Target: heme-binding protein

Target sequence: MRDTKVLTLADVKKIAAAAEQEALKNNWAVSIAICDAGGHALWMQRMDGAPLMSAQVAPAKAHTCVLGGGKPSKVFEDMVNNGRFAALSMPITPLEGGEPIVVDGQVIGAVGVSGVKAPEDAQIARAGIAAL

Starting minibinder: SNNYDEKASPPGWEGFQELKALYREYLRKAGGNDAEFEALVRQFVNAFNAGDDERVQRALEELEAVLARYQ

Predicted complex (target, then binder):
């Protein structure tokens, strides 16, 4: 058995607040989702003005990071764009905007963001993680 | 409204979910061995990335037609 870190609600609130601040700084309205290492929900928020669909897409991007072995969801988007279409059969959402939370080389969760352009979604997710 | 993500439009997102289902069916029915199907998947991906919902829908219809030739 191996020891691992687990996100506390306090950790989750710090990540969410920093991600929200990055969105606000840029006048972006998004959904922000955070999951644990098993892909189970720890946080979901939809900022005022975010598209309704962003509430479905943000958690799917976070889930993709942990199911995909701790990779940003962009890795799977790049696979599809490069003709590796078998990735479409996987139970993941291959759209940029999900970023893994890695501590001591272990994936302990992920942040998914949706509502603006995909690179901007990822920027928000990374800003949240940086606050941990 | 914001700097909206056009690739995640409701028709584009719904079309993407349908593509995933069609690709699973394609693997099951054709074993991944139909060049016409693969070319149409490329057309879908290009249309999806461009936010071209009409071309997304046309690619889906053609993909369905190819699969209809299998059991």
């Amino acid at each position: 058995m191996r020891d691992t870190k687990v996100l506390t609600l306090a950790d989750v609130k710090k990540i969410a607040a920093a991600a929200e601040q990055e969105a606000l700084k840029n006048n972006w309205a998004v959904s922000i989702a955070i999951c644990d290492a098993g892909g189970h929900a720890l946080w979901m928020q939809r900022m005022d003005g975010a598209p309704l669909m962003s509430a479905q897409v943000a958690p799917a991007k976070a889930h993709t990071c942990v199911l995909g072995g701790g990779k940003p969801s962009k890795v799977f988007e790049d696979m599809v764009n490069n003709g590796r279409f078998a990735a479409l059969s996987m139970p993941i959402t291959p759209l940029e905007g999900g970023e893994p939370i890695v501590v001591d080389g272990q994936v302990i969760g992920a942040v998914g963001v949706s509502g603006v352009k995909a690179p901007e979604d990822a920027q928000i997710a990374r800003a949240g993680i940086a606050a941990l | 409204s914001n700097n909206y993500d056009e690739k995640a439009s409701p028709p584009g997102w719904e079309g993407f979910q349908e593509l995933k289902a069609l690709y699973r069916e394609y693997l099951r029915k054709a074993g991944g061995n139909d060049a016409e199907f693969e070319a149409l998947v490329r057309q879908f991906v290009n249309a999806f990335n461009a936010g071209d919902d009409e071309r997304v829908q046309r690619a889906l219809e053609e993909l369905e037609a190819v699969l209809a030739r299998y059991q």

Every structure and effect described here is a prediction, and none rests on a binding measurement.

## Mutant 1

What does E38F+F48T do to the starting binder?

Result: It scores far below the start, which remains the current lead. Originally, binder Glu38 grazes target Phe85 and binder Phe48 rests on target Leu95. The mutant cannot be placed reliably on the target, so its contacts offer no explanation.

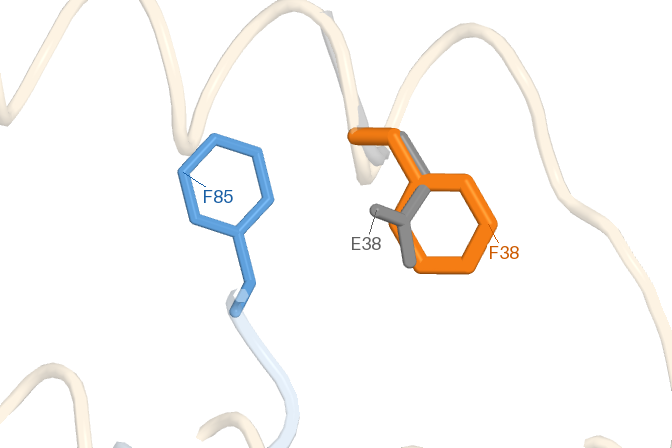
E38F near target Phe85, with the mutant laid onto the starting pose (old side chain gray, new one orange, target residues blue). The close-ups each come from a single predicted structure, whose polar contacts are dashed; the discussion ignores those that don't recur across predictions.

## Mutant 2

How does F48L fare on its own?

Result: The modelled interaction gets much weaker. Binder Leu48 does not keep the contact that phenylalanine makes with target Leu95. Both side chains are hydrophobic, so the reach or flat face of the ring probably matters here.

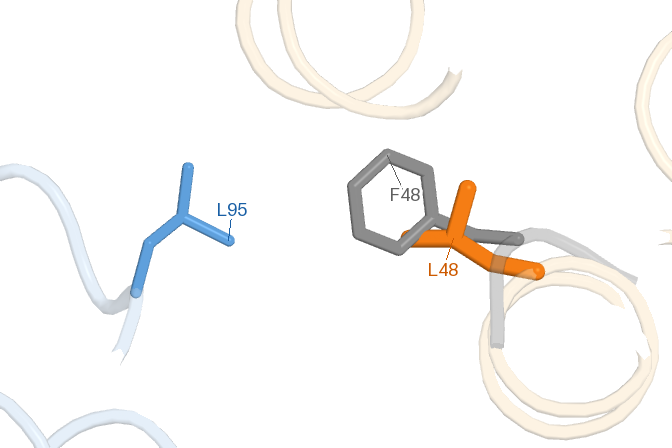
F48L beside target Leu95.

## Mutant 3

What follows from N49H?

Result: It scores level with the start and is not kept. Binder His49 preserves the hydrogen bond to target Asn81 and adds contact with target Glu77. Further contacts appear in the binder's N-terminal loop, but bring no net gain.

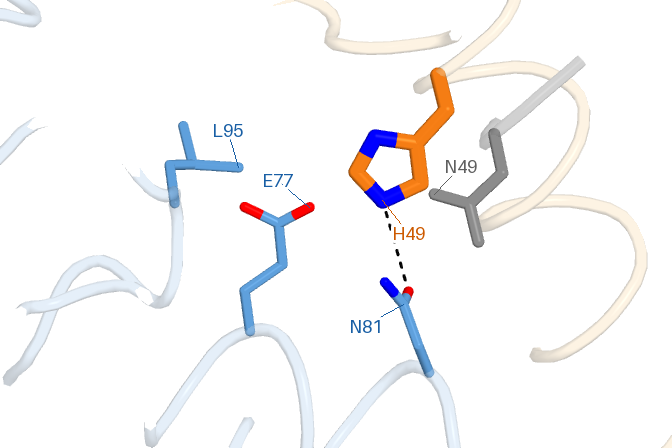
N49H with target Glu77, Asn81 and Leu95.

## Mutant 4

What happens with K20Q, in the binder's first helix?

Result: It is predicted to bind better and becomes the current lead. Binder Lys20 hydrogen-bonds to the target backbone at Leu88, Met90 and Ile92. Glutamine keeps the Leu88 and Ile92 bonds and still lies against Leu88, while binder Arg24 takes over at Met90. A neutral amide may cost less than a charge to bury against this largely hydrophobic stretch.

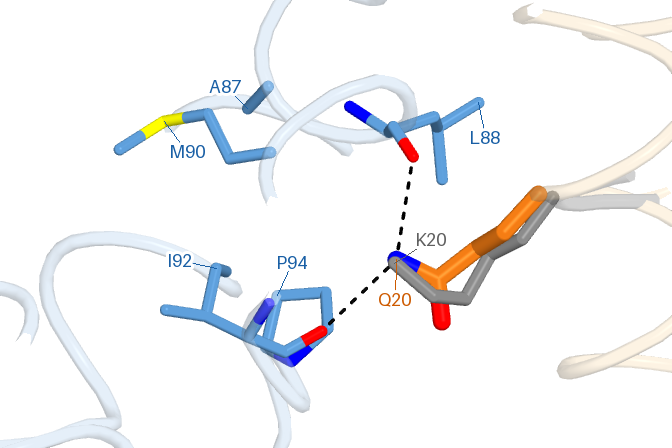
K20Q among target Ala87, Leu88, Met90, Ile92 and Pro94.

## Mutant 5

How does L19V+E38V+R42E+N49R compare with the current lead?

Result: It scores below the lead. Binder Val19 still meets target Leu88, and binder Val38 settles against target Phe85. However, binder positions 42 and 49 both lose their hydrogen bonds to target Asn81. Those losses may outweigh the added packing, though no substitution is isolated.

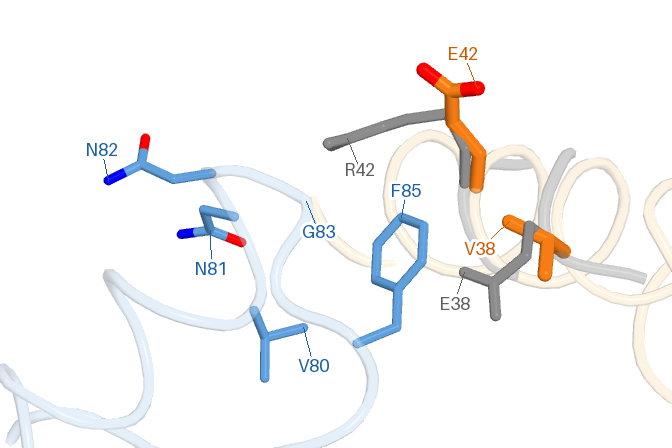
R42E and E38V with target Val80, Asn81, Asn82, Gly83 and Phe85.

## Mutant 6

What does R42S+F48V do in the second helix?

Result: The pair is expected to reduce affinity sharply. Binder Ser42 loses arginine's bond to the backbone of target Asn81 and hardly reaches target Phe85, while binder Val48 lets go of target Leu95. The whole binder shifts, perhaps because two supports are shortened at once.

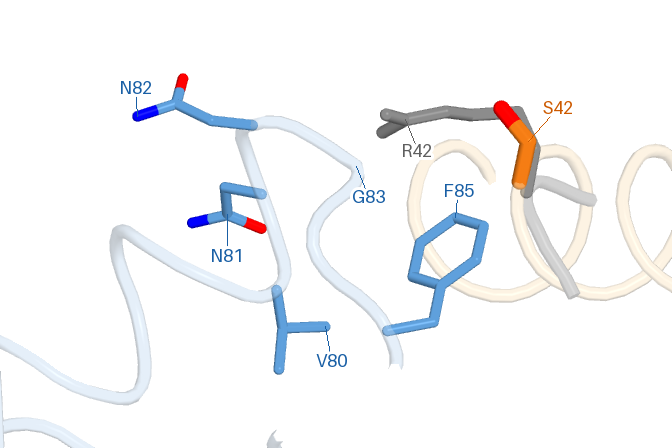
R42S facing target Val80 to Gly83 and Phe85.

## Mutant 7

What comes of A8D+P10E, where the binder's loop enters its first helix?

Result: The modelled interaction gets stronger, and both substitutions join the current lead. Binder Ala8 only skims the target, whereas Asp8 fits against target Pro51, Ser54, Ser114 and Gly115, hydrogen-bonding to Ser114 and the Gly115 backbone. Binder Glu10 touches target Met53, as proline did. The new bonds plausibly outweigh repulsion from nearby target Asp121, but neither substitution is tested alone.

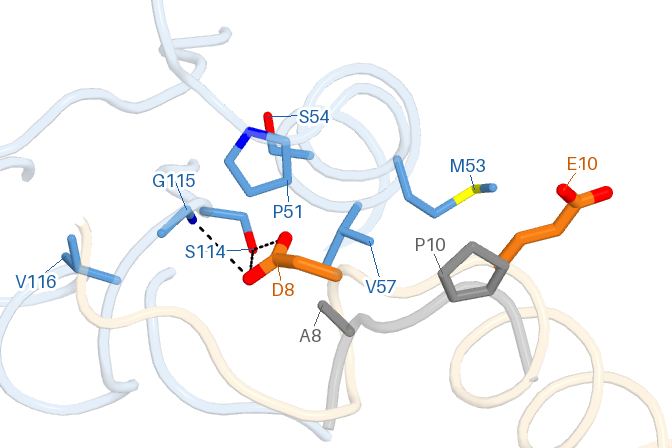
A8D and P10E with target residues including Pro51, Met53, Ser54, Ser114 and Gly115.

## Mutant 8

Where does S1I+W13F+R24S+R42Q land?

Result: It is predicted to bind worse. Binder Phe13 retains much of tryptophan's hydrophobic packing, but loses target Ala60 and Gln56, including the hydrogen bond to Gln56. Replacing the two binder arginines removes their bonds to the target backbone, while binder position 1 stays peripheral. Any of the losses could contribute.

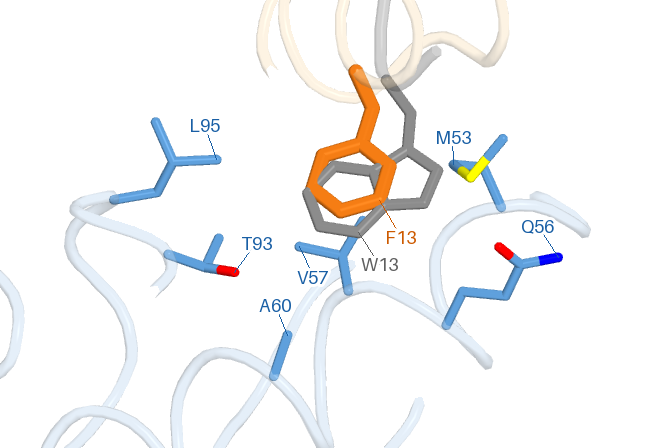
W13F among target Met53, Gln56, Val57, Ala60, Thr93 and Leu95.

## Mutant 9

What is the effect of W13M+Y23F+E38D+N49D?

Result: It scores far below the current lead. In the lead, binder Trp13 covers a broad patch, Tyr23 lies on target Phe85, Ala86 and Leu88, and binder Asn49 bonds to target Asn81. Disturbing all three may be too much, but the mutant yields no trustworthy pose in which to check this.

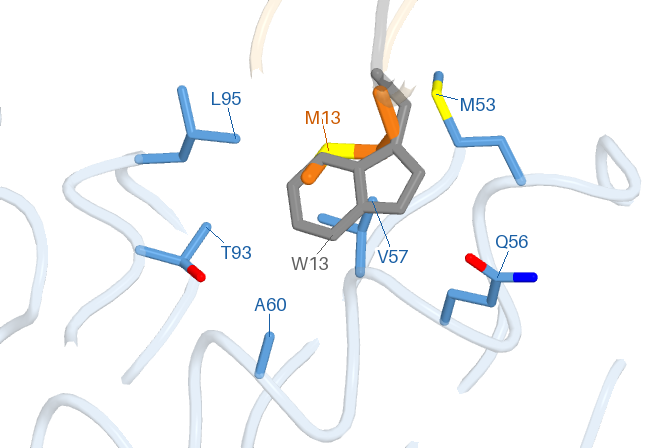
W13M with target Met53, Gln56, Val57, Ala60, Thr93 and Leu95.

## Mutant 10

How does the binder respond to N2S+N3D+K7E+E10R?

Result: The modelled interaction gets weaker. In the lead, binder Asn2 and Asn3 hydrogen-bond to the target backbone, binder Lys7 forms a salt bridge with target Asp121, and binder Glu10 meets target Met53. All four positions disengage, and binder Asp8 loses its bond to target Ser114. Extra negative charge near target Asp121 may help loosen the loop.

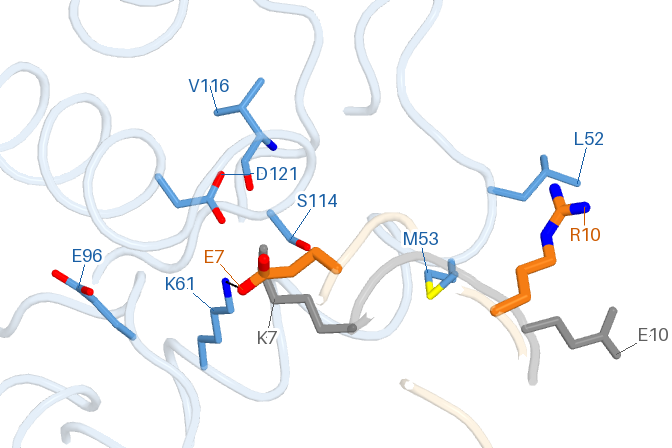
K7E and E10R with target residues including Met53, Lys61, Val116 and Asp121.

## Mutant 11

What does S1A+D8F+F16H+R24L change?

Result: The set is expected to reduce affinity. Binder Phe8 trades aspartate's hydrogen bonds for contact with target Met53, Val57 and Leu95. Binder His16 keeps target Pro94 but loses Leu88 and Leu95, and the side chain of binder Leu24 cannot bond to the target backbone. The new hydrophobic contact apparently does not repay these losses.

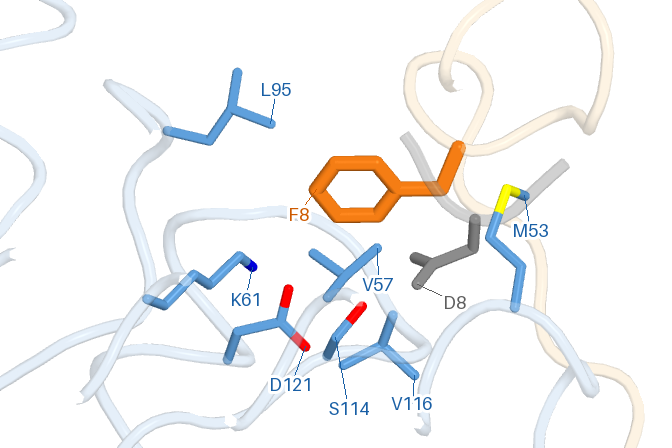
D8F with target residues including Met53, Val57, Leu95 and Ser114.

## Mutant 12

How does K7L+E10L+R24T+N49Y perform?

Result: It is predicted to bind much worse. Binder Leu10 holds on to target Met53, and binder Tyr49 leans on target Glu77 and Asn81. Yet the salt bridge from binder Lys7 disappears, along with hydrogen bonds from binder positions 7, 24 and 49 and the unchanged Asp8. So broad a loss of polar contacts is a likely cause.

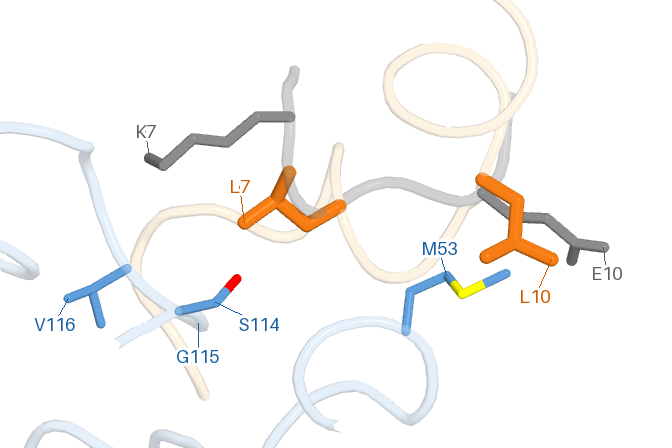
K7L and E10L near target Met53, Ser114, Gly115 and Val116, with the old binder laid onto the new pose.

## Mutant 13

What about K7M+D8M+E10Y+R42N?

Result: This mutant scores below the current lead. Binder Met7 finds no lasting partner, and Met8 touches target Val57 in place of aspartate's hydrogen bonds. Binder Tyr10 stays on target Met53, while binder Asn42 loses the bond to target Asn81. Again, giving up polar contacts seems a poor trade.

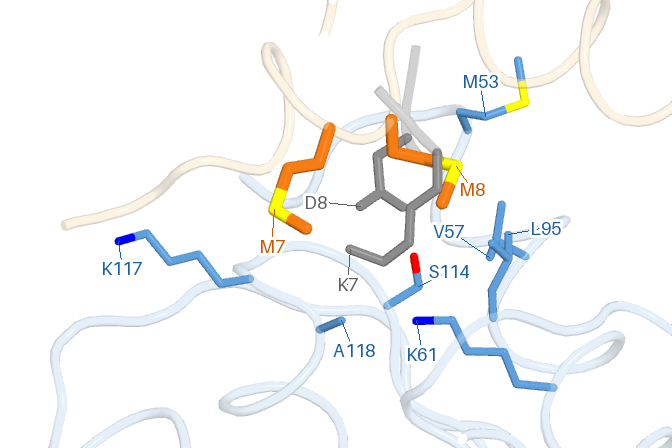
D8M and K7M with target residues including Val57, Lys61 and Ser114.

## Mutant 14

What happens with E6Y+K7A+S9T+F16L?

Result: It scores above the current lead and replaces it, carrying all four substitutions forward. Binder Ala7 gives up the salt bridge to target Asp121, but also removes a positive charge beside target Lys61 and touches target Leu95. Binder Leu16 keeps only target Leu95 of phenylalanine's partners, and binder Tyr6 and Thr9 make little or no contact. Binder Asp5 gains a bond to the backbone of target Ala118. The loop may sit better, though no single substitution can be credited.

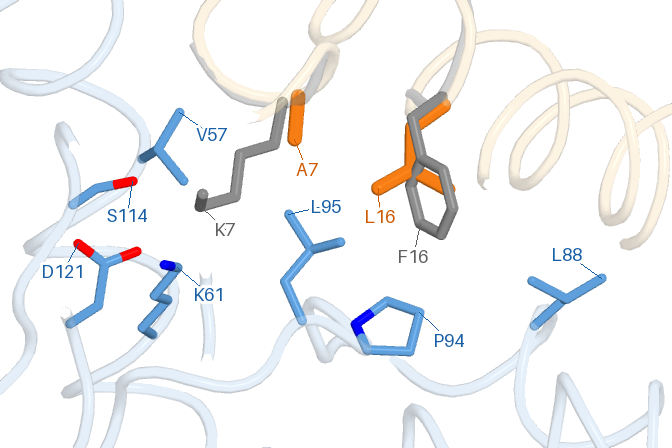
K7A and F16L with target residues including Lys61, Leu88, Pro94, Leu95 and Asp121.

## Mutant 15

How does D5E+R24S compare?

Result: Predicted affinity is about unchanged, and the lead stays. Binder Glu5 keeps the bond to target Ala118, while losing both the salt bridge to target Lys117 and the close approach to the like-charged target Asp121. Binder Ser24 drops the backbone bonds to target Ser89 and Met90. Either those bonds matter little or the effects offset each other.

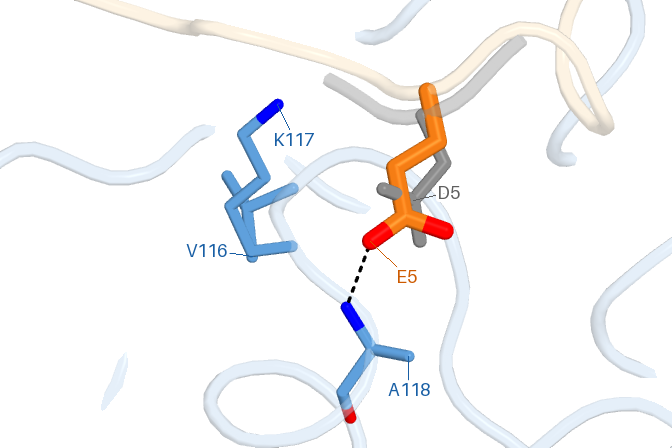
D5E beside target Val116, Lys117 and Ala118.

## Mutant 16

What does Q20Y+E38W bring?

Result: The modelled interaction gets far weaker. Binder Tyr20 reaches target Pro94 and keeps the backbone bond to target Ile92, but loses the one to Leu88. Binder Trp38 gains contact with target Phe85, while binder Trp13, Tyr23 and Arg24 each give up a contact. The larger rings may keep the first helix from seating well.

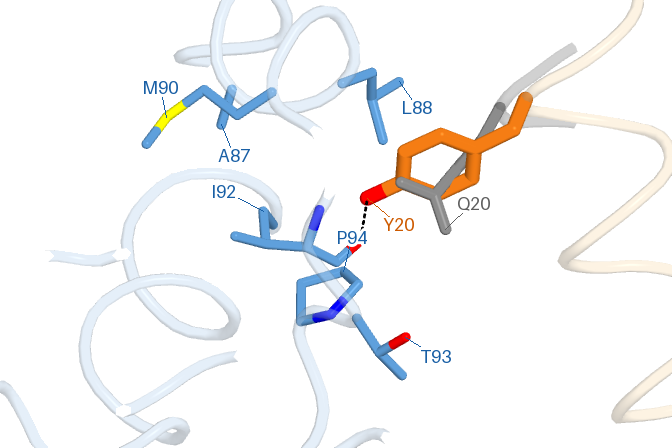
Q20Y among target Ala87, Leu88, Met90, Ile92, Thr93 and Pro94.

## Mutant 17

How does F48Y fare?

Result: It scores about the same as the current lead and is not adopted. Binder Tyr48 only brushes target Leu95, against which phenylalanine packs. Since leucine here was very costly in the starting design, the ring may serve a purpose beyond that contact, perhaps supporting the binder's own fold.

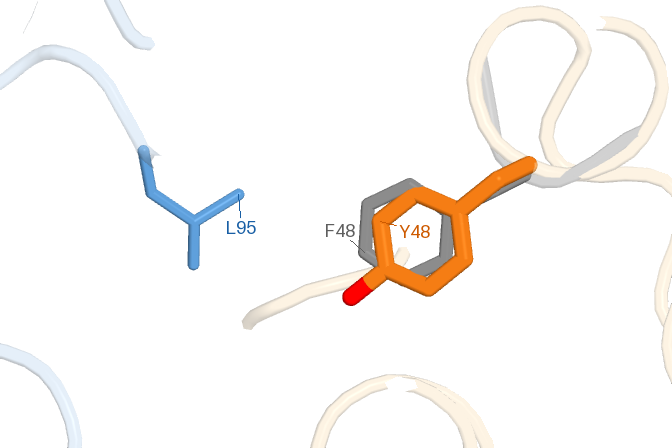
F48Y beside target Leu95.

## Mutant 18

What is the effect of Y23H?

Result: It is predicted to bind about equally well, so the lead keeps tyrosine. Binder His23 stays against target Phe85 and Leu88 and loses Ala86, but adds hydrogen bonds to target Ser89 and the Phe85 backbone. Polar contacts seem to compensate for the smaller ring.

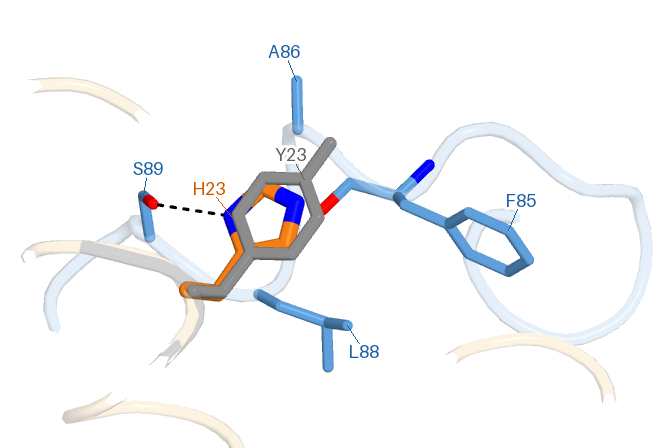
Y23H with target Phe85, Ala86, Leu88 and Ser89.

## What the target wants

The best design is mutant 14, which scores far above the start and carries E6Y+K7A+A8D+S9T+P10E+F16L+K20Q.

Final sequence: SNNYDYADTEPGWEGLQELQALYREYLRKAGGNDAEFEALVRQFVNAFNAGDDERVQRALEELEAVLARYQ

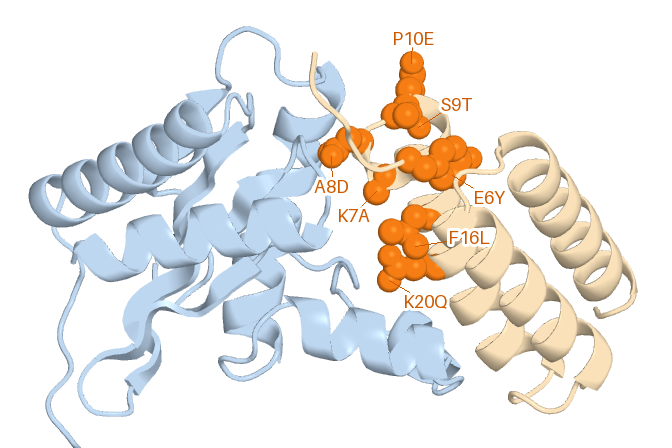
The final complex, with the target pale blue, the binder pale orange and side chains that differ from the start as orange spheres.

The predictions favor a hydrophobic center edged with hydrogen bonds, many to the target's backbone. In the confidently modelled final interface, binder Trp13 spans target Met53, Gln56, Val57, Ala60, Thr93 and Leu95. Binder Ala7, Leu16 and Phe48 gather around target Leu95, and binder Leu19, Tyr23, Val41 and Val45 cover target Leu88, Phe85 and Val80. Binder position 48 does best with an aromatic ring, and position 23 accepts tyrosine or histidine.

Among polar positions, the clearest preference is for glutamine over lysine at binder position 20, facing the backbone of target Leu88 and Ile92. With less certainty, because they changed alongside others, the predictions favor binder Asp8 against target Ser114 and Gly115, and binder Arg42 and a hydrogen-bonding Asn49 or His49 against target Asn81.

They disfavor smaller, nonaromatic side chains at binder position 48, bulky rings at 20 and 38 together, and combinations that replace Trp13 or trade the hydrogen bonds of Asp8 for hydrophobic contact.